# Engineering a nanobody against a DUF2241 domain-containing protein

The nanobody covered a largely helical surface of its target, a DUF2241 domain-containing protein, where small nonpolar side chains lay beside amides and charged groups. Every structure and outcome described here was computed, with effects judged from predicted interfaces rather than measured.

Target sequence: MNGETSLEKLLQSMKPELNDGEYVFVTGIDPMSLPDVEVVGSFKEREGWTVILQRSSADALKLPYSYVCAWITLTVHSSLEAVGLTAAFATALGKAGISCNVMAAYYHDHIFVGVNDAQNAMAVLNALSRQ

Starting nanobody: EVKLVESGGGLVQPGGSLRLSCAASGRTLSTYIVGWYRQTPGKQRDLVAGITRSGFTYYGDSVKGRFTISRDNTKNTVYLQMNSLKPEDTAVYYCAAREAPFFSGSSKYYWGQGTQVTVSS

Predicted structure:
Amino acid sequence: MNGETSLEKLLQSMKPELNDGEYVFVTGIDPMSLPDVEVVGSFKEREGWTVILQRSSADALKLPYSYVCAWITLTVHSSLEAVGLTAAFATALGKAGISCNVMAAYYHDHIFVGVNDAQNAMAVLNALSRQ
Amino acid sequence: EVKLVESGGGLVQPGGSLRLSCAASGRTLSTYIVGWYRQTPGKQRDLVAGITRSGFTYYGDSVKGRFTISRDNTKNTVYLQMNSLKPEDTAVYYCAAREAPFFSGSSKYYWGQGTQVTVSS
């Protein structure tokens, strides 16, 4: 019986962790041109790069942004096994009125929510993991 | 637009209980996501508890297991039952309502005026 048992175990083992700091999504720069800045993530789009970095770094580089977010990492299980998991936490956040941006990475899923939603998002994710 | 009035605050000794009420007028609360938040002077508001339209509940870490949020649709009221109160629970408690995300595209909060809870020996 695939899927059902795996999803329940993934939900129960999901442990959200809120990373320190504030983060922003920027464009108009190549992440390889930023050797002294810790880039959290990047994605190559046809229009250029999307780059995720600390808000303070973006301010120092005078890069414009309109969305200030908190970074949450799901620390217990690989995102590559998590088709049902992504749907579950995105749906729970959405029902709680929280917009999220998900980055599925090699080791973990990462969730970005507006800074004013960080406390609510963490509480929703913790409640979901204990159902 | 929805208007919210909190009540039930007061002075209580550590280990005691209080029940806060958030009564709405103008609109039914059943179409909103409703939360309780608290604030001490000089600090930002902290999440205490929330309840979605479908009844899914979530809690801040410091109150989990001690506080319970619930809804009574017949009275258009959301409650916060606070048990095992501690001095650190002393704050102004605010009720807030948010519209469902699919209709507004906005995260506008409708806040009550707050009710003081003081836990002191």

Residues are numbered sequentially along each chain, not by an antibody convention. Initially, the binder's framework hydrogen-bonded to target Gln119 and Asn120, while its second binding loop, CDR2, lay across target Lys95, Ala96, Ala123, Val124 and Ala127. Each variant was made from the baseline, meaning the best design so far, and compared with it. Swapped residues always belong to the binder, and the residues they touch belong to the target.

1. F56W+P101V enlarged the CDR2 ring resting on target Ala127 and replaced the CDR3 proline against Gly97. The variant ranked far worse than the starting design. It could not be placed reliably on the target, so added bulk and altered loop shape were only possible explanations.

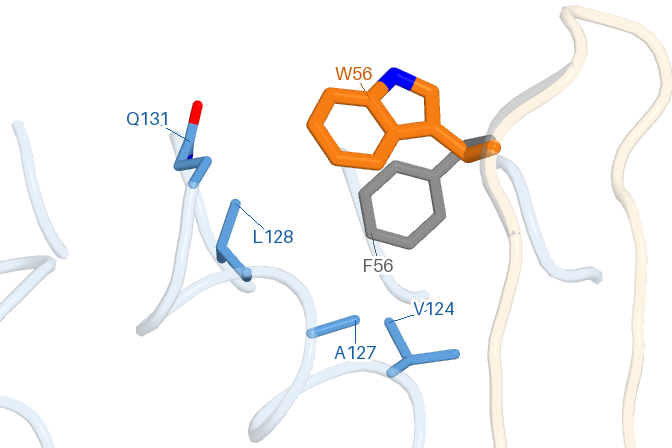
F56W is overlaid on the baseline pose, with the old side chain gray, the new one orange, and target Val124, Ala127, Leu128 and Gln131 blue. Here and below, any dashes link polar atoms that lie close in one sampled model; some don't hold up in repeat predictions, and the text doesn't count them.

2. T52E+Y58L changed Thr52, which touched target Lys95 and Ala96, and Tyr58, which spanned Ala96, Asn120, Ala123 and Val124. Predicted affinity decreased sharply, and no dependable binding geometry emerged. Losing the broad ring, or crowding a charge against the helix, may have outweighed any attraction to Lys95.

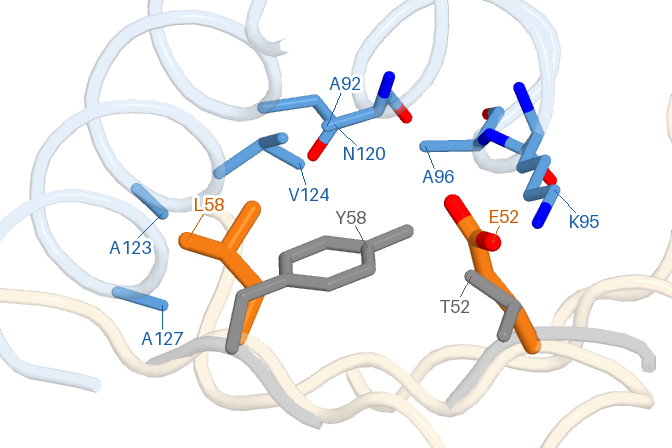
Y58L and T52E are overlaid near target Lys95, Ala96, Asn120 and Val124.

3. V34A+T52S+F56Y+P101S altered the side chains touching target Lys95 and Ala96 (Thr52), Ala127 (Phe56) and Gly97 (Pro101), plus Val34 in CDR1, which had no consistent partner. The combination was computed to be highly unfavorable. Its placement was uncertain, and no single swap could be blamed.

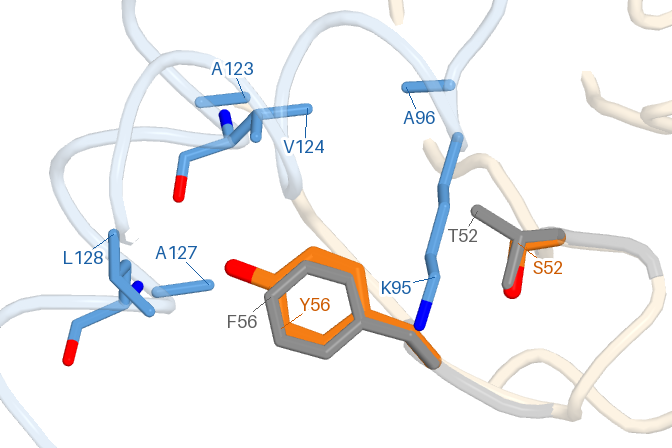
F56Y and T52S are superimposed beside target Lys95, Ala96 and Ala127.

4. Y58F+R98K+Y109K removed the Tyr58 hydroxyl and put lysines at two CDR3 sites. Arg98 had hydrogen-bonded to the backbone of target Ala96, while Tyr109 had grazed Asn116, Asp117 and Asn120. The variant greatly underperformed in silico and found no clear orientation. Lysine lacks arginine's spread of hydrogen-bond donors, which may have contributed, as may the lost hydroxyls.

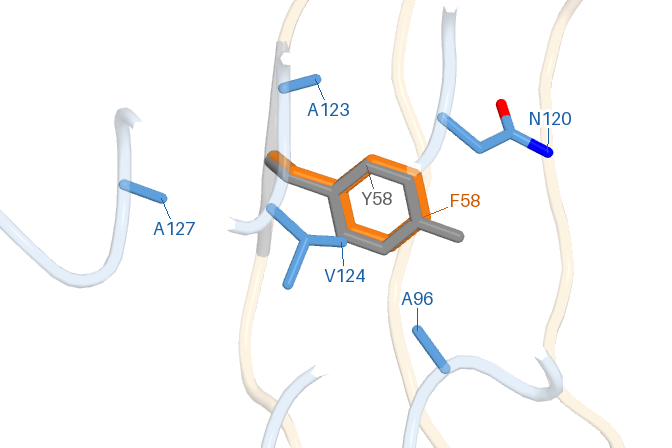
Y58F is overlaid among target Ala96, Asn120, Ala123 and Val124.

5. T52R+F56R put arginines where threonine had met target Lys95 and Ala96 and phenylalanine had met Ala127. This was expected to be a much weaker binder. No trustworthy complex was predicted, but repulsion between the new positive charges and Lys95 was a plausible cause.

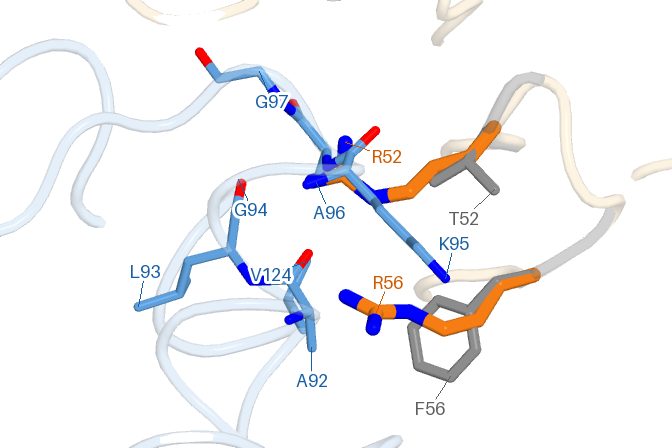
T52R and F56R are superimposed near target Lys95, Ala96 and Val124.

6. Y58V+Y59I+R98K placed branched aliphatic residues at Tyr58, on the patch around target Val124, and Tyr59, which skimmed Ala123. It also replaced the arginine bonded to Ala96. The variant ranked far worse, leaving its contacts unresolved. Valine may have been too short to cover the patch.

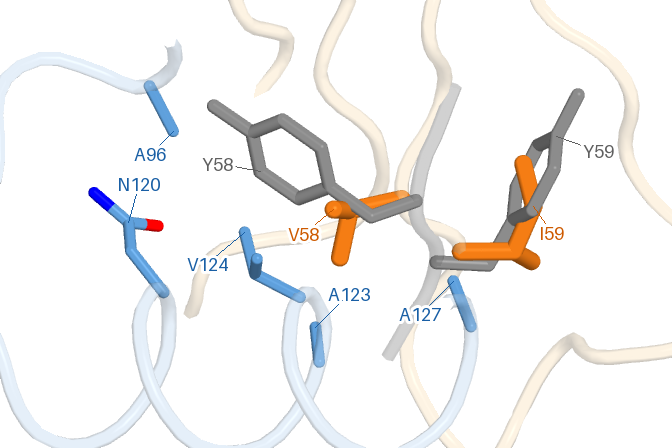
Y58V and Y59I are overlaid beside target Asn120, Ala123 and Val124.

7. I33V+F56Y+Y58W shortened the CDR1 residue on target Ala96, added a hydroxyl to the ring on Ala127 and enlarged the ring over Asn120 and Val124. Predicted affinity decreased steeply. Without a reliable structure, contacts offered no explanation, and the starting design remained the baseline.

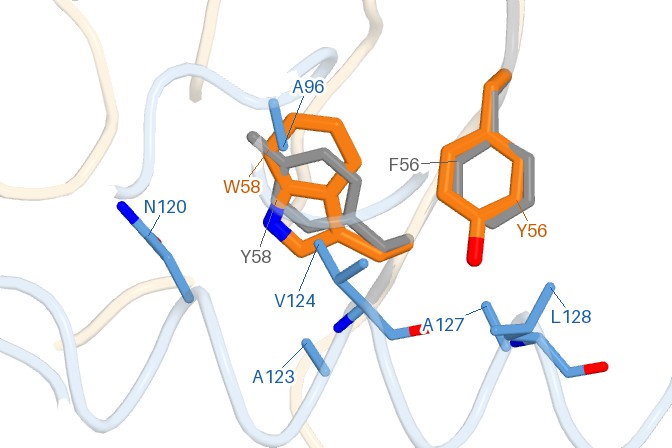
Y58W and F56Y are superimposed near target Ala96, Asn120, Val124 and Ala127.

8. I33V+S106E trimmed the isoleucine on target Ala96 and replaced a CDR3 serine that had no regular partner. The variant outperformed the starting design in silico and became the baseline. Val33 still touched Ala96, while Glu106 lay against Asn116 and hydrogen-bonded to it. Binder Ser107 gained hydrogen bonds to target Gly97 and Asp117, and binder Tyr58 traded its Ala96 contact for a hydrogen bond to Asn120. Glutamate's longer reach may have anchored CDR3, although neither swap was tested alone.

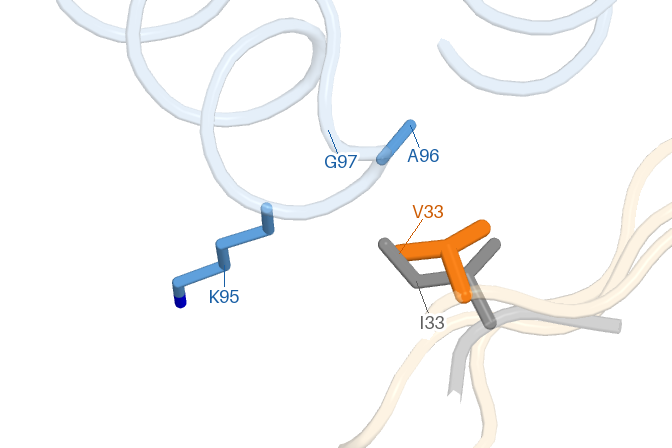
I33V is shown beside target Lys95, Ala96 and Gly97.

9. R53W+T57M+Y58I+E99Q replaced Tyr58, now bonded to target Asn120, and three peripheral residues. Arg53 had no stable partner, Thr57 brushed Ala127, and Glu99 brushed Gly97. The set was computed to be strongly unfavorable and gave no credible complex. Isoleucine's inability to supply a ring or a side-chain hydrogen bond was one likely factor.

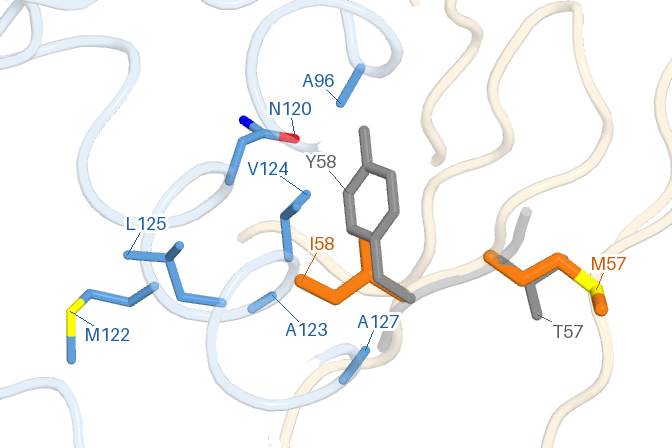
Y58I and T57M are overlaid near target Asn120, Val124 and Ala127.

10. Y58N+G105H+E106Q+Y109T removed the ring over target Asn120 and reworked CDR3. There, Gly105 had lightly touched Tyr67, Ser99 and Asp117, Glu106 had bonded to Asn116, and Tyr109 had hydrogen-bonded to Asn116, Asp117 and Asn120. The variant ranked far worse, with no settled placement. The short replacements for both tyrosines probably could not reach the same partners.

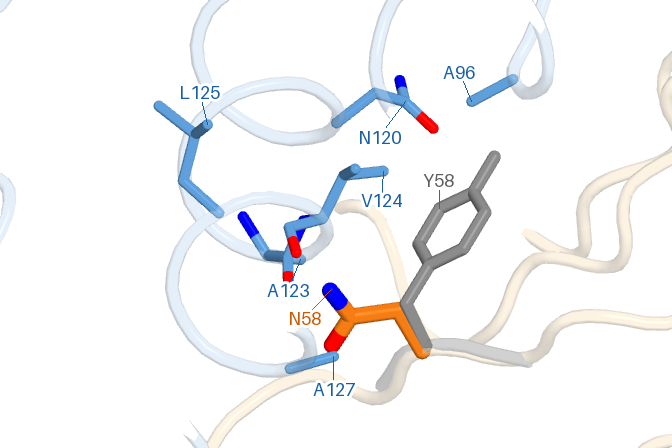
Y58N is superimposed among target Ala96, Asn120, Ala123 and Val124.

11. T52S+Y58W+F102P+F103H shrank the residue on target Lys95 and Ala96, enlarged the ring bonded to Asn120, and replaced two CDR3 phenylalanines. Phe102 had no lasting contact, and Phe103 just reached Ser99. Predicted affinity increased, and all four swaps were carried forward. Trp58 kept the Asn120 bond while covering Ala96, Ala123 and Val124, and the His103 backbone bonded to Ser99. Ser52 only grazed Lys95, and Pro102 stayed unengaged. Binder Asp61 gained a salt bridge to target Arg130, while Phe56 left Ala127 and Ser107 lost its bond to Gly97. Because T52S and Y58W had also appeared in variants 3 and 7, respectively, the accompanying residues apparently mattered. Serine perhaps made room for tryptophan.

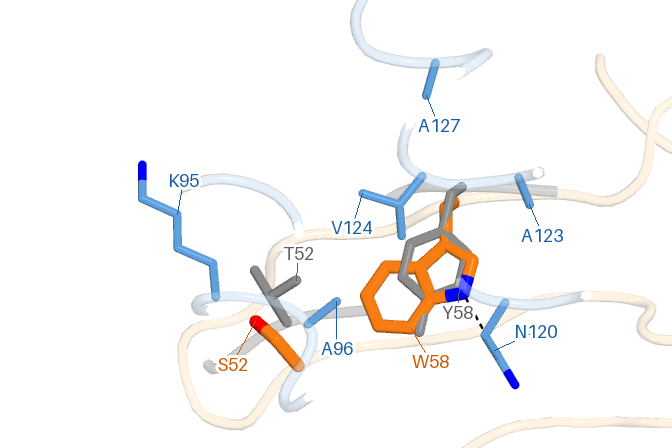
Y58W and T52S are shown with target Lys95, Ala96, Asn120 and Val124.

12. R98Q+H103T+E106L+Y109I changed four hydrogen-bonding CDR3 residues. Arg98 had engaged target Ala96; His103, Ser99; Glu106, Val115 and Asn116; and Tyr109, Asn116, Asp117 and Asn120. The result was expected to be a far weaker binder, and its position was uncertain. Leucine and isoleucine side chains cannot hydrogen-bond, so much of this polar network was probably lost.

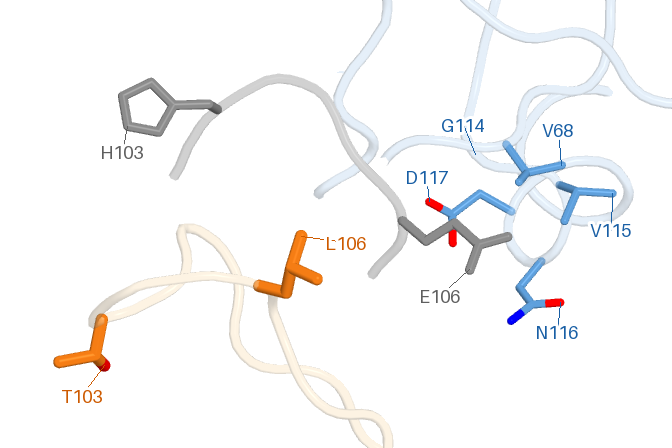
E106L and H103T are overlaid near target Val68, Val115, Asn116 and Asp117.

13. R53D+F56Y+K108E reversed two positive charges that lacked consistent partners and added a hydroxyl to Phe56, by now only skimming target Ala92, Lys95 and Val124. The variant ranked better and became the baseline. Tyr56 settled against Lys95 and Ala96, Glu108 brushed Asn116, and Asp53 remained free. Binder Ser52 gained contact with Ala96 and a hydrogen bond to the Lys95 backbone, while Arg98 lost its Ala96 bond. Snugger CDR2 packing or less positive charge near Lys95 could explain the gain. Unlike in variants 3 and 7, Tyr56 here had both Ser52 and Trp58 as neighbors.

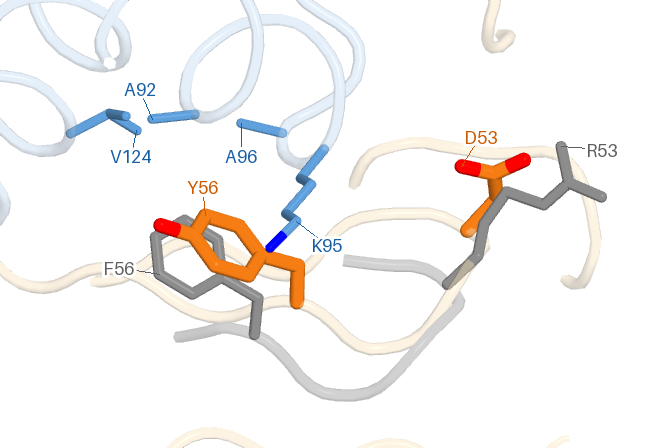
F56Y and R53D are shown with target Ala92, Lys95, Ala96 and Val124.

14. S52E+W58F+Y59I+G105F replaced the serine bonded to target Lys95 and the tryptophan bonded to Asn120. Tyr59 had grazed Ala123, and Gly105 had lain loosely by Ser66, Tyr67, Val68 and Gly114. The variant underperformed badly in silico and yielded no convincing arrangement. Glutamate may have been too large, as suspected in variant 2, and phenylalanine lacked tryptophan's hydrogen-bond donor.

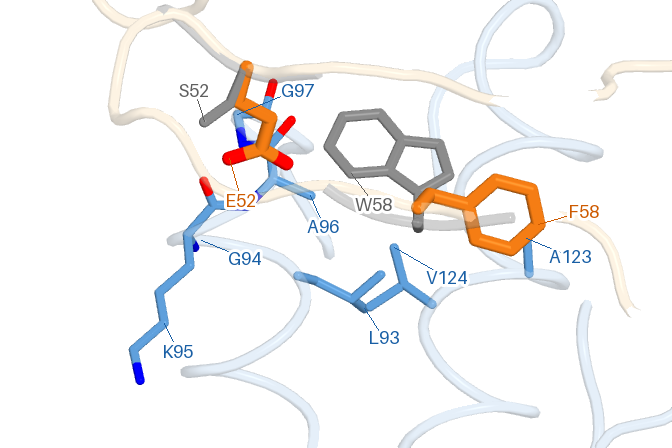
W58F and S52E are superimposed beside target Lys95, Ala96 and Val124.

15. Y56W+W58Y exchanged the ring on target Lys95 and Ala96 with the ring on Ala96, Asn120 and Val124. The exchange was computed to be very unfavorable. Both positions nevertheless kept their partners, including the hydrogen bond to Asn120, so the contacts did not explain the loss.

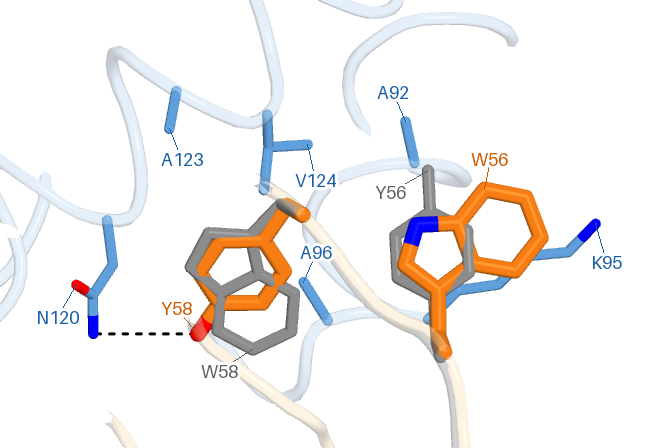
W58Y and Y56W are shown with target Lys95, Ala96, Asn120 and Val124.

16. W58S+Y109A put small residues in place of two aromatics that hydrogen-bonded to target Asn120, with Tyr109 also engaging Asn116 and Asp117. Predicted affinity decreased greatly, and the binder had no well-defined position. Removing both rings probably stripped packing and hydrogen bonds from around Asn120.

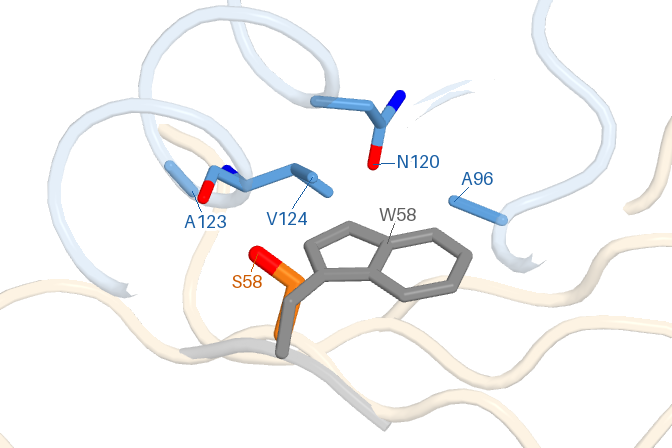
W58S is overlaid among target Ala96, Asn120, Ala123 and Val124.

17. S54T+G105K changed two marginal contacts, Ser54 near target Lys95 and Gly105 near Ser66, Tyr67, Val68 and Gly114. The variant ranked about the same, and the baseline was retained. Thr54 still brushed Lys95, Lys105 found no regular partner, and binder Tyr109 lost its bond to Asn120. These edge positions seemed to tolerate the swaps, and that one bond appeared dispensable here.

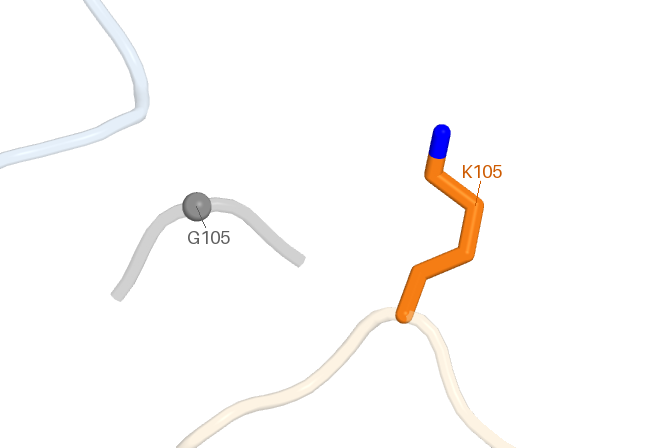
G105K is shown with the baseline laid onto the variant's pose and no target residue near enough to draw.

The best design was variant 13, which carried I33V+T52S+R53D+F56Y+Y58W+F102P+F103H+S106E+K108E. It ranked far better than the starting nanobody, and its interface was predicted with confidence.

Final nanobody: EVKLVESGGGLVQPGGSLRLSCAASGRTLSTYVVGWYRQTPGKQRDLVAGISDSGYTWYGDSVKGRFTISRDNTKNTVYLQMNSLKPEDTAVYYCAAREAPPHSGESEYYWGQGTQVTVSS

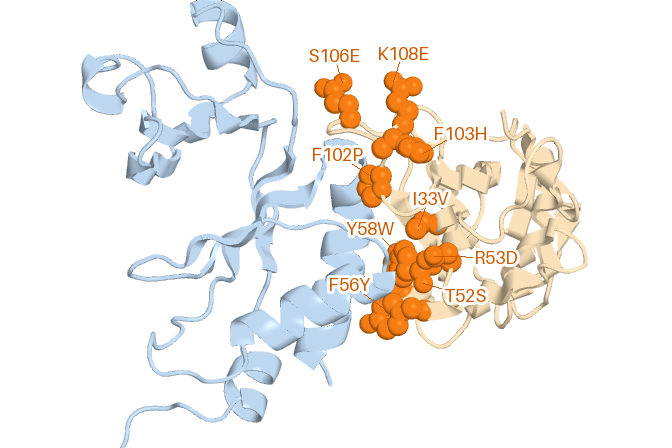
The whole final complex shows the target in pale blue and the binder in pale orange, with side chains that differ from the start as orange spheres.

The predictions favored aromatic cover over the target's small helical side chains, ringed by hydrogen bonds. In CDR2, this meant Trp58 spanning target Ala96 and Val124 while bonding to Asn120, Tyr56 resting on Lys95 and Ala96, and a small, polar Ser52 reaching the Lys95 backbone. Binder Tyr37 and Tyr109 also bonded to Asn120, and the backbones of binder Arg45 and Leu47 held Gln119.

The favored design also matched the surrounding charges, pairing binder Asp61 with target Arg130, binder Arg98 with target Asp117, and binder Glu106 with target Arg55.

The predictions disfavored variants with a charged residue at binder position 52, tryptophan or arginine at 56, anything other than a hydrogen-bonding aromatic at 58, or replacements for Arg98 and Tyr109. Since all swaps came in groups, these preferences apply to combinations, and the best-supported one joined Ser52, Tyr56 and Trp58 with a CDR3 that kept its polar contacts.